Nanobody mutations against a Bacillota NUDIX domain-containing protein

Target sequence: MIRKSSALIINNNKMLVVKKKKNPTHYILPGGKIENSETPLDALKRELNEEINLNTVDNDFDFLGIFYTNSQFENSQLETYLFHLNNKKINGEIIIGREIGSYEWISLDDGQRSDLSSGITEFAIKEALKIGNKNDE

Starting nanobody sequence: DVQLVESGGGLVQPGGSLRLSCAASESIDDDNPMAWYRQGPGEQRELVAVILPGNQIHYADSVKGRFTISRDNAKNMVYLLMSNLRPEDTAVYYCNRGSRPPWGQGTQVTVSS

Folding the sequences together gives this model.
């Protein structure tokens, strides 16, 4: 079991996804593995700083849930703690860190793309849509 | 593996209160999440409340201010105190360590006038 923390970052009904240089075939959510002694939020804050040069605090996030995906290539199950970056505004331009090769703001209608990770297609887009629906009320 | 058994459900009038209990077969440590989920008639199971590693607590928006999750490690118990109950809270409630199968039987909560 690999435990990771990931962030939904939404701007103008688009969701931020990144590609790592070492794994350039699929976009993933910003975030990464929870290391020993880290809480899920500690890991996420560290990864957002490393990957997209974003400094955050605990109150910037809402918790959305715990989700499970399987990777046939990694031969392991992923346990993902999913957070929404709700209280910090992102103005569209992203400064990527050294280990990130590219980023994209994807439409929530793009769930059929073959270059999106299972985490994005299985749970992240659905969770992002729920947030949009609540805000319309 | 840790077994979790839900109890404390029942029939209650709108505005009423209930406390749900989750008994664990083994010691519960702070390194694992403990959560309550619910599933209403014809609905998907949804997260209600969670204690994350590091004792951070989160609630679904629909229950904020009305529900309180807590745990008692000495008794291997997790609780959900539900106050100001509404008909929309009617569901089977489940305790889980992070959406890991198998799910328990759950405990039915019915809020009806």
């Amino acid at each position: 079991m690999i435990r990771k923390s990931s962030a939904l970052i939404i701007n103008n009904n688009k969701m931020l996804v990144v590609k790592k240089k070492k794994n350039p075939t699929h976009y993933i959510l910003p975030g990464g593995k929870i290391e020993n002694s880290e809480t899920p939020l500690d890991a996420l804050k560290r990864e957002l700083n490393e990957e997209i040069n974003l400094n955050t605090v605990d109150n910037d996030f809402d918790f959305l849930g715990i989700f499970y995906t399987n990777s046939q290539f990694e031969n392991s199950q992923l346990e993902t703690y999913l957070f929404h970056l709700n209280n910090k505004k992102i103005n569209g331009e992203i400064i990527i860190g050294r280990e990130i090769g590219s980023y994209e703001w994807i439409s929530l209608d793009d769930g059929q793309r073959s270059d999106l990770s299972s985490g994005i297609t299985e749970f992240a887009i659905k969770e992002a849509l729920k947030i949009g629906n609540k805000n319309d009320e | 593996d840790v077994q979790l058994v839900e109890s404390g459900g029942g029939l209650v009038q709108p505005g009423g209160s209930l406390r749900l209990s989750c008994a664990a077969s083994e010691s519960i440590d702070d390194d694992n999440p403990m959560a309550w989920y619910r599933q209403g008639p014809g609905e998907q199971r949804e997260l209600v409340a969670v204690i994350l590693p590091g004792n951070q607590i989160h609630y679904a928006d629909s229950v904020k201010g009305r529900f309180t999750i807590s745990r008692d490690n000495a008794k291997n118990m997790v609780y959900l105190l539900m106050s100001n109950l509404r008909p929309e809270d009617t569901a089977v409630y489940y305790c889980n360590r992070g959406s890991r199968p198998p799910w328990g039987q759950g405990t039915q909560v019915t809020v009806s006038s």

The site centred on the target's strand residues Phe63, Ile66, Tyr68, Tyr81 and Phe83, a hydrophobic surface bordered by Arg3 and by a loop leading into a helix at Pro40 and Leu41. Numbering is sequential along each chain, with no antibody scheme applied. All structures and outcomes here were computed, and none was tested experimentally. Each design was made from, and compared with, the best one so far, called the reference. Mutations were always in the nanobody.

The first design combined P33Y in CDR1 with G54L in CDR2. Pro33 lay against the target's Ile66 and Tyr81, while Gly54 only grazed Thr39. The design ranked far lower and could not be placed reliably on the target. Tyrosine may have been too bulky, but the pairing left the cause open.

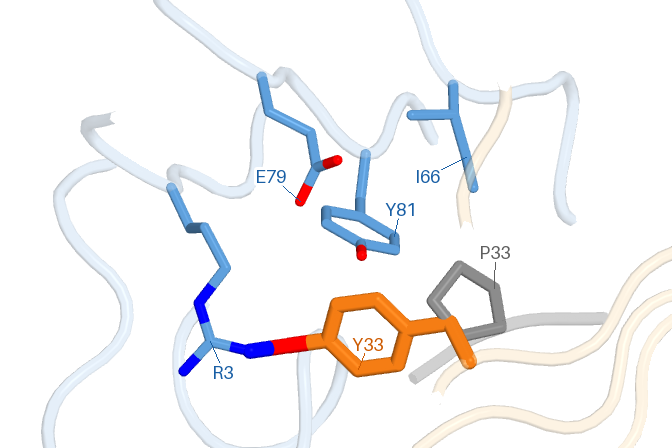
P33Y near Arg3, Ile66, Glu79 and Tyr81, with the old side chain gray, the new one orange and target residues blue. Throughout, dashed lines are the polar contacts of just the one model drawn; the discussion ignores those that don't recur across predictions.

D31E, N32W and P53N came next. Asp31 hydrogen-bonded through its backbone to the target's Arg3, Asn32 had no lasting contact, and Pro53 rested on the target's Pro40. The predicted effect was strongly negative. With no dependable binding geometry, no single mutation could be blamed.

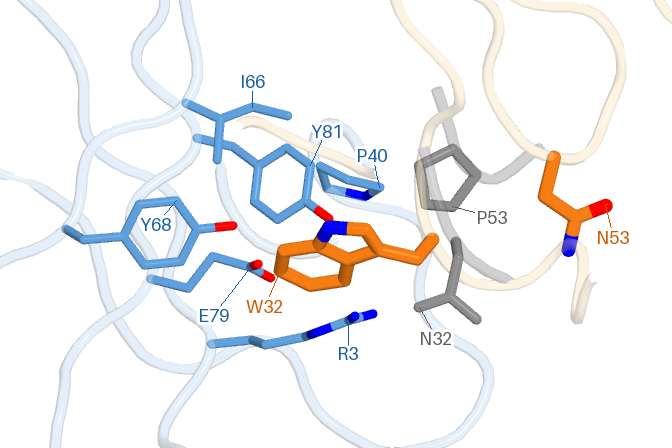
P53N and N32W laid onto the earlier design's pose, near target Arg3, Pro40, Ile66 and Tyr81.

In CDR3, R97K and R100F were made together. Arg97 brushed the target's Tyr68, and Arg100 leaned against it. Predicted affinity decreased sharply, and the nanobody's position became uncertain. Either arginine could have mattered.

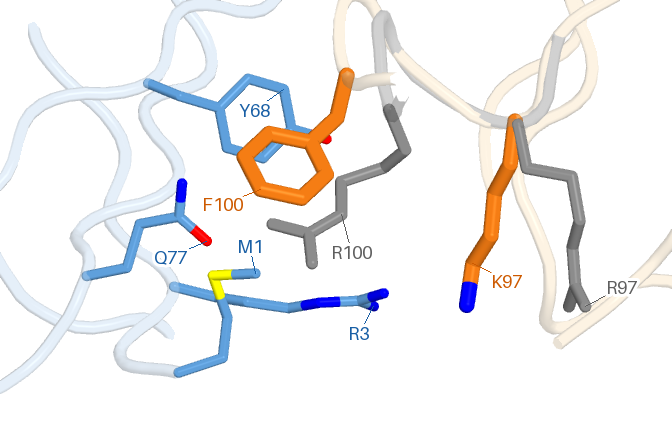
R100F and R97K laid onto the earlier design's pose, near target Met1, Arg3, Tyr68 and Gln77.

D31G removed the side chain of Asp31, whose backbone bonded to the target's Arg3. This was predicted to be about neutral and was not carried forward. Glycine kept the hydrogen bond, suggesting that the acidic side chain contributed little.

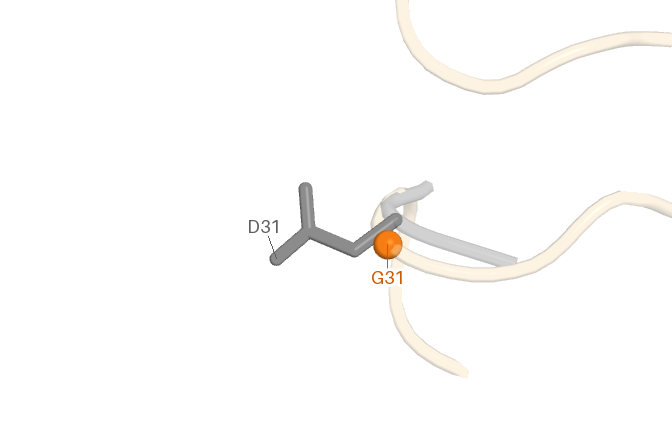
D31G, with no target residue close enough to be drawn.

P33V replaced the proline that contacted the target's Ile66 and Tyr81. The design ranked lower. Valine reached the same residues, but the bond from Asp31 to the target's Arg3 disappeared, perhaps because proline had helped to shape CDR1.

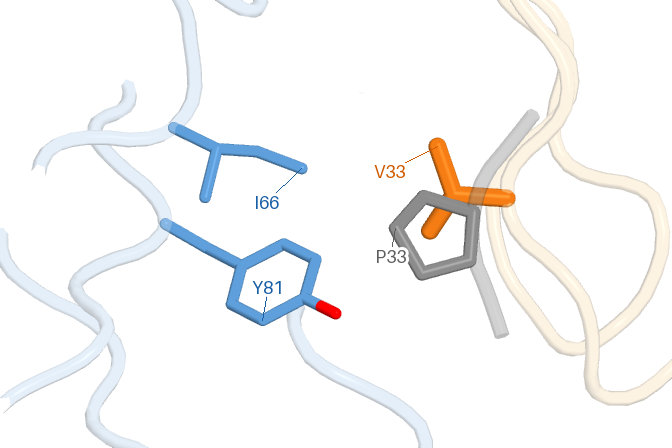
P33V beside target Ile66 and Tyr81.

P33V was then paired with Q56E in CDR2. Besides the Pro33 contacts with Ile66 and Tyr81, the reference had Gln56 touching the target's Leu41 and hydrogen-bonding to its Asp58. Predicted affinity increased, and this design became the reference.

Glu56 nestled against Thr39, Pro40 and Leu41, with hydrogen bonds to Thr39 and the Leu41 backbone. Val33 retained only Tyr81. Nearby, the nanobody's Leu52 traded Phe83 for Pro40 and Ile66, and its His58 picked up Phe83. Since P33V alone had ranked lower, the gain pointed to Q56E. A carboxylate suits the start of a helix, where backbone NH groups lack partners.

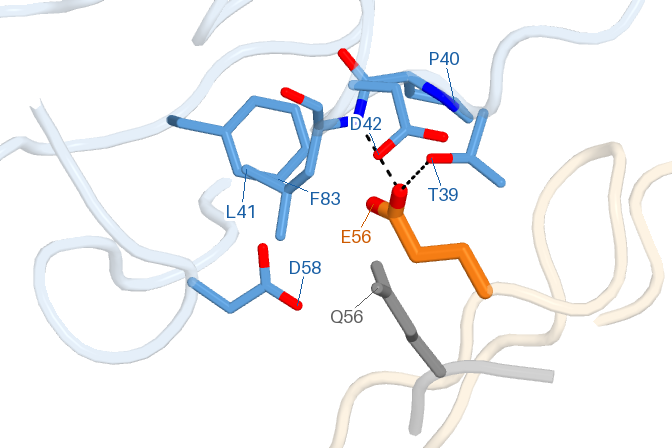
Q56E among target Thr39, Pro40, Leu41, Asp42 and Asp58.

R100N shortened and neutralised the CDR3 residue lying against the target's Tyr68. It was predicted to be highly deleterious. Asn100 still touched Tyr68, so the contacts alone did not explain the drop. Arginine's long, positively charged side chain may interact better with the aromatic ring, which would also fit the earlier design containing R100F.

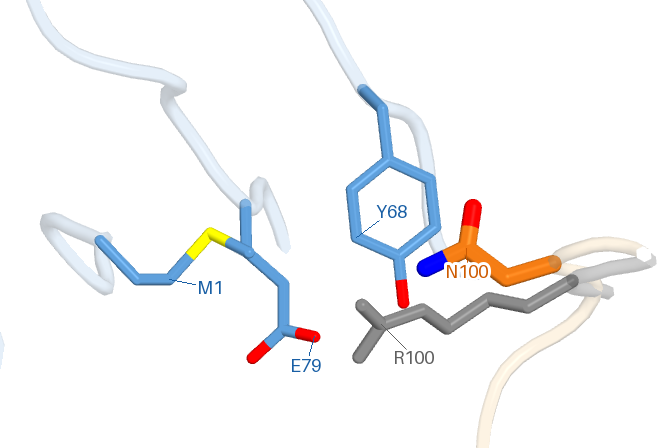
R100N near target Met1, Tyr68 and Glu79.

G54L was tried alone, at the glycine that skimmed the target's Thr39. The predicted effect was positive, and Leu54 joined the reference. It extended to Ser37 and Glu38, probably adding buried surface along the target loop. This made P33Y the likelier cause of the first design's drop, although the background had since changed.

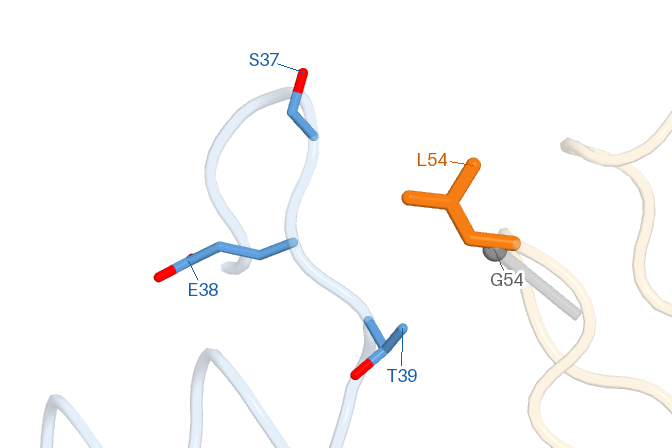
G54L beside target Ser37, Glu38 and Thr39.

The next design carried N32D, N55D and S99N. Neither asparagine had a persistent target contact, and Ser99 in CDR3 lightly touched Ile66 and Tyr68. It ranked higher, so all three mutations were kept. Asn99 hydrogen-bonded to the backbone of the target's Ile66, while both aspartates remained without steady partners. An amide anchoring CDR3 to the strand was a plausible explanation, but S99N was never tested alone.

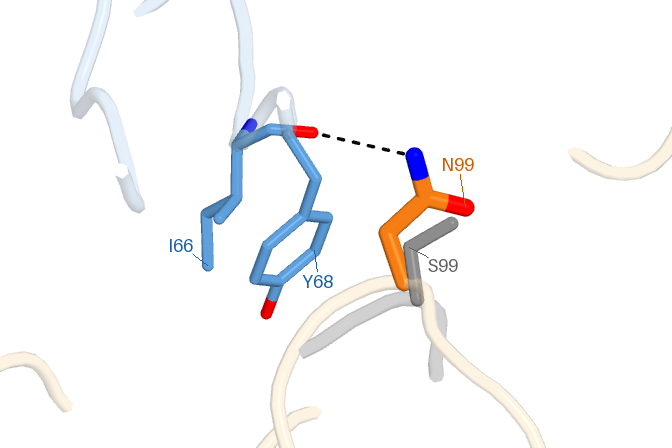
S99N beside target Ile66 and Tyr68.

L54P altered the leucine resting on the target's Ser37 and Glu38. Predicted affinity decreased. Pro54 touched Thr39 instead, and the neighbouring Pro53 lost its contacts with the target's Pro40 and Tyr81. Consecutive prolines may have forced CDR2 into a less fitting shape.

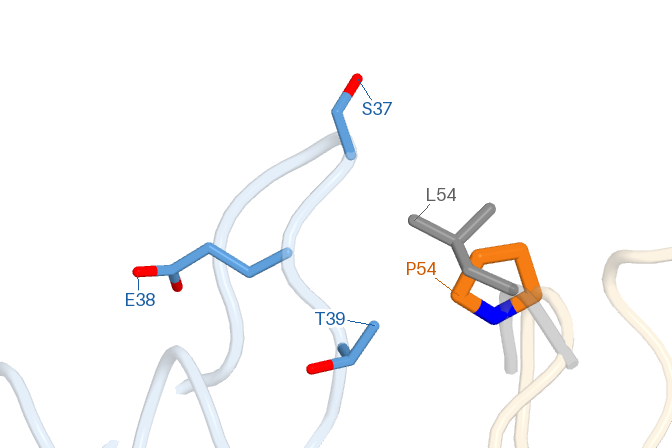
L54P beside target Ser37, Glu38 and Thr39.

V33F put an aromatic ring in place of the valine touching the target's Tyr81. The design ranked much lower. Phe33 reached both Ile66 and Tyr81, but CDR3 lost its hydrogen bonds from Gly98 to Tyr68 and from Asn99 to Ile66. The ring probably crowded CDR3 away from the target, in keeping with the earlier result involving tyrosine.

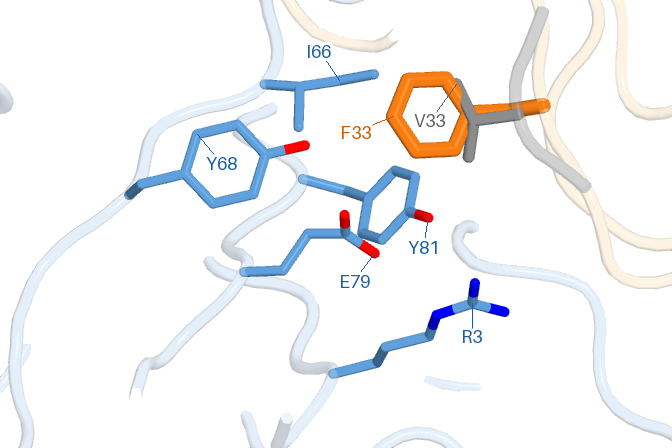
V33F among target Arg3, Ile66, Tyr68, Glu79 and Tyr81.

V50L lengthened a CDR2 residue seated on the target's Phe63. Its predicted effect was severely negative, and no trustworthy complex emerged. The fit against Phe63 may have left no room for even one more carbon.

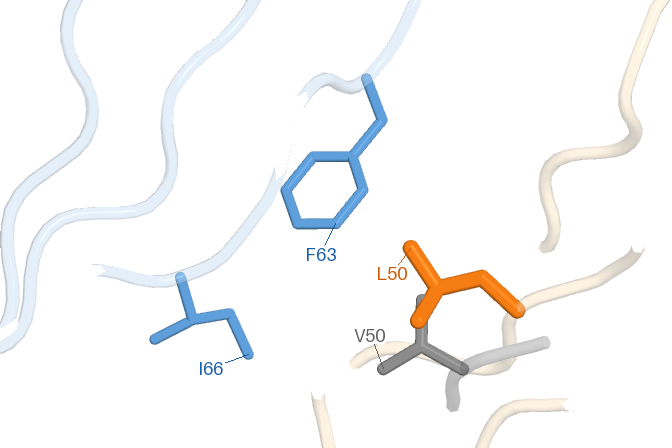
V50L near target Phe63 and Ile66.

L52F and P53A changed the middle of CDR2. Leu52 sat among the target's Pro40, Phe63, Ile66 and Tyr81, and Pro53 met Pro40 and Tyr81. Predicted affinity fell steeply, leaving the binding mode unresolved. Crowding by phenylalanine or loosening of the loop without proline could each have been responsible.

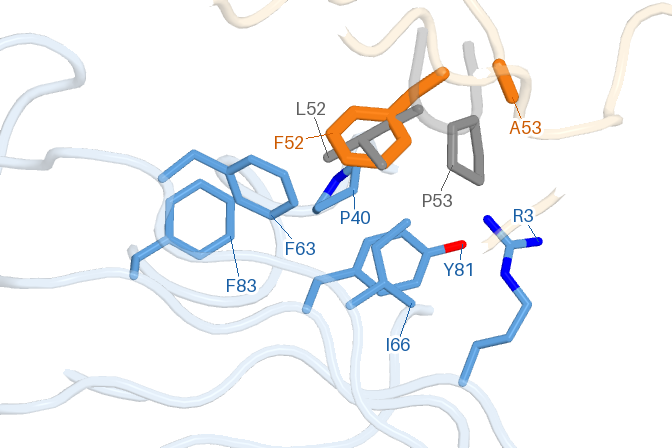
L52F and P53A near target Pro40, Phe63, Ile66, Tyr81 and Phe83.

L52I and P53R varied the same pair, which covered the hydrophobic patch around the target's Pro40 and Tyr81. This design also ranked far lower and had no reliable placement. Isoleucine branches closer to the backbone than leucine, and arginine brings bulk and charge, so either might have spoiled the fit. Every design lacking Pro53 had fared badly, though always with other mutations present.

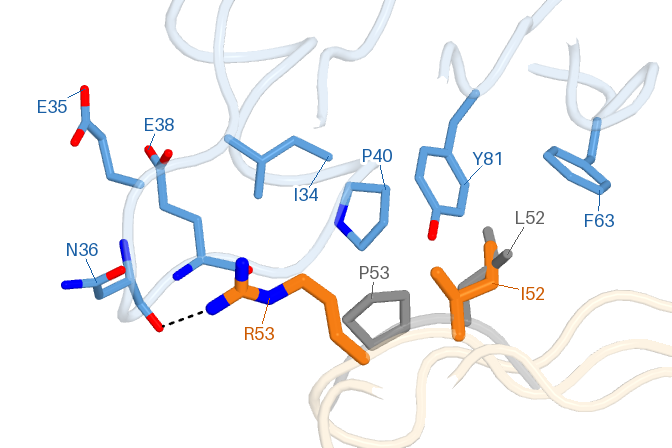
P53R and L52I near target Glu35, Glu38, Pro40, Phe63 and Tyr81.

D29N was combined with the reversions L54G and D55N. Neither aspartate had a steady contact, whereas Leu54 lay along the target's Ser37 and Glu38. The predicted affinity was essentially unchanged, and the reference was retained. Gly54 merely grazed Thr39, and neither asparagine engaged the target. The contacts did not explain why losing leucine cost nothing here. The other mutations may have compensated, or its benefit may have depended on the background.

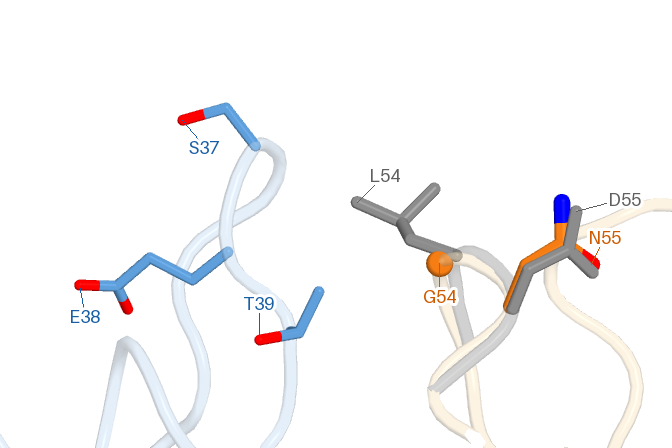
L54G and D55N near target Ser37, Glu38 and Thr39.

The best design overall carried N32D, P33V, G54L, N55D, Q56E and S99N. It ranked far higher than the starting nanobody, and its interface was predicted with confidence.

Final nanobody sequence: DVQLVESGGGLVQPGGSLRLSCAASESIDDDDVMAWYRQGPGEQRELVAVILPLDEIHYADSVKGRFTISRDNAKNMVYLLMSNLRPEDTAVYYCNRGNRPPWGQGTQVTVSS

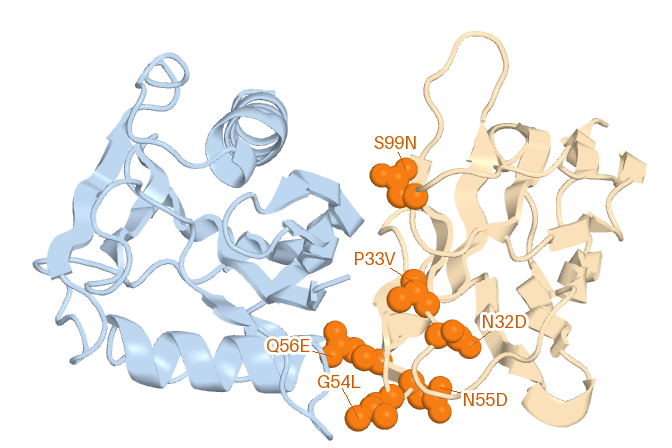
The final complex, with the target pale blue, the nanobody pale orange and side chains that differ from the start shown as orange spheres.

For this target, the predictions favored a closely fitted hydrophobic centre. The nanobody's framework Leu47, with Val50, Leu52 and His58, covered the target's Phe63, while Leu52 and Pro53 spanned Pro40 and Tyr81. Position 50 preferred valine to leucine, and the Leu52–Pro53 pair was best left intact. Position 33 called for a small side chain, with valine coming out ahead only in the company of Glu56.

Around that centre, the predictions favored glutamate at 56 to meet the target's Thr39 and Leu41 backbone, and arginine at 100 against Tyr68. Backbone hydrogen bonds from positions 31 and 98 reached Arg3 and Tyr68, with glycine serving as well as aspartate at 31. Asparagine at 99 and leucine at 54 looked useful, on less certain evidence. The changes to avoid were aromatic rings at 33, extra length at 50, proline at 54 and a short, neutral side chain at 100.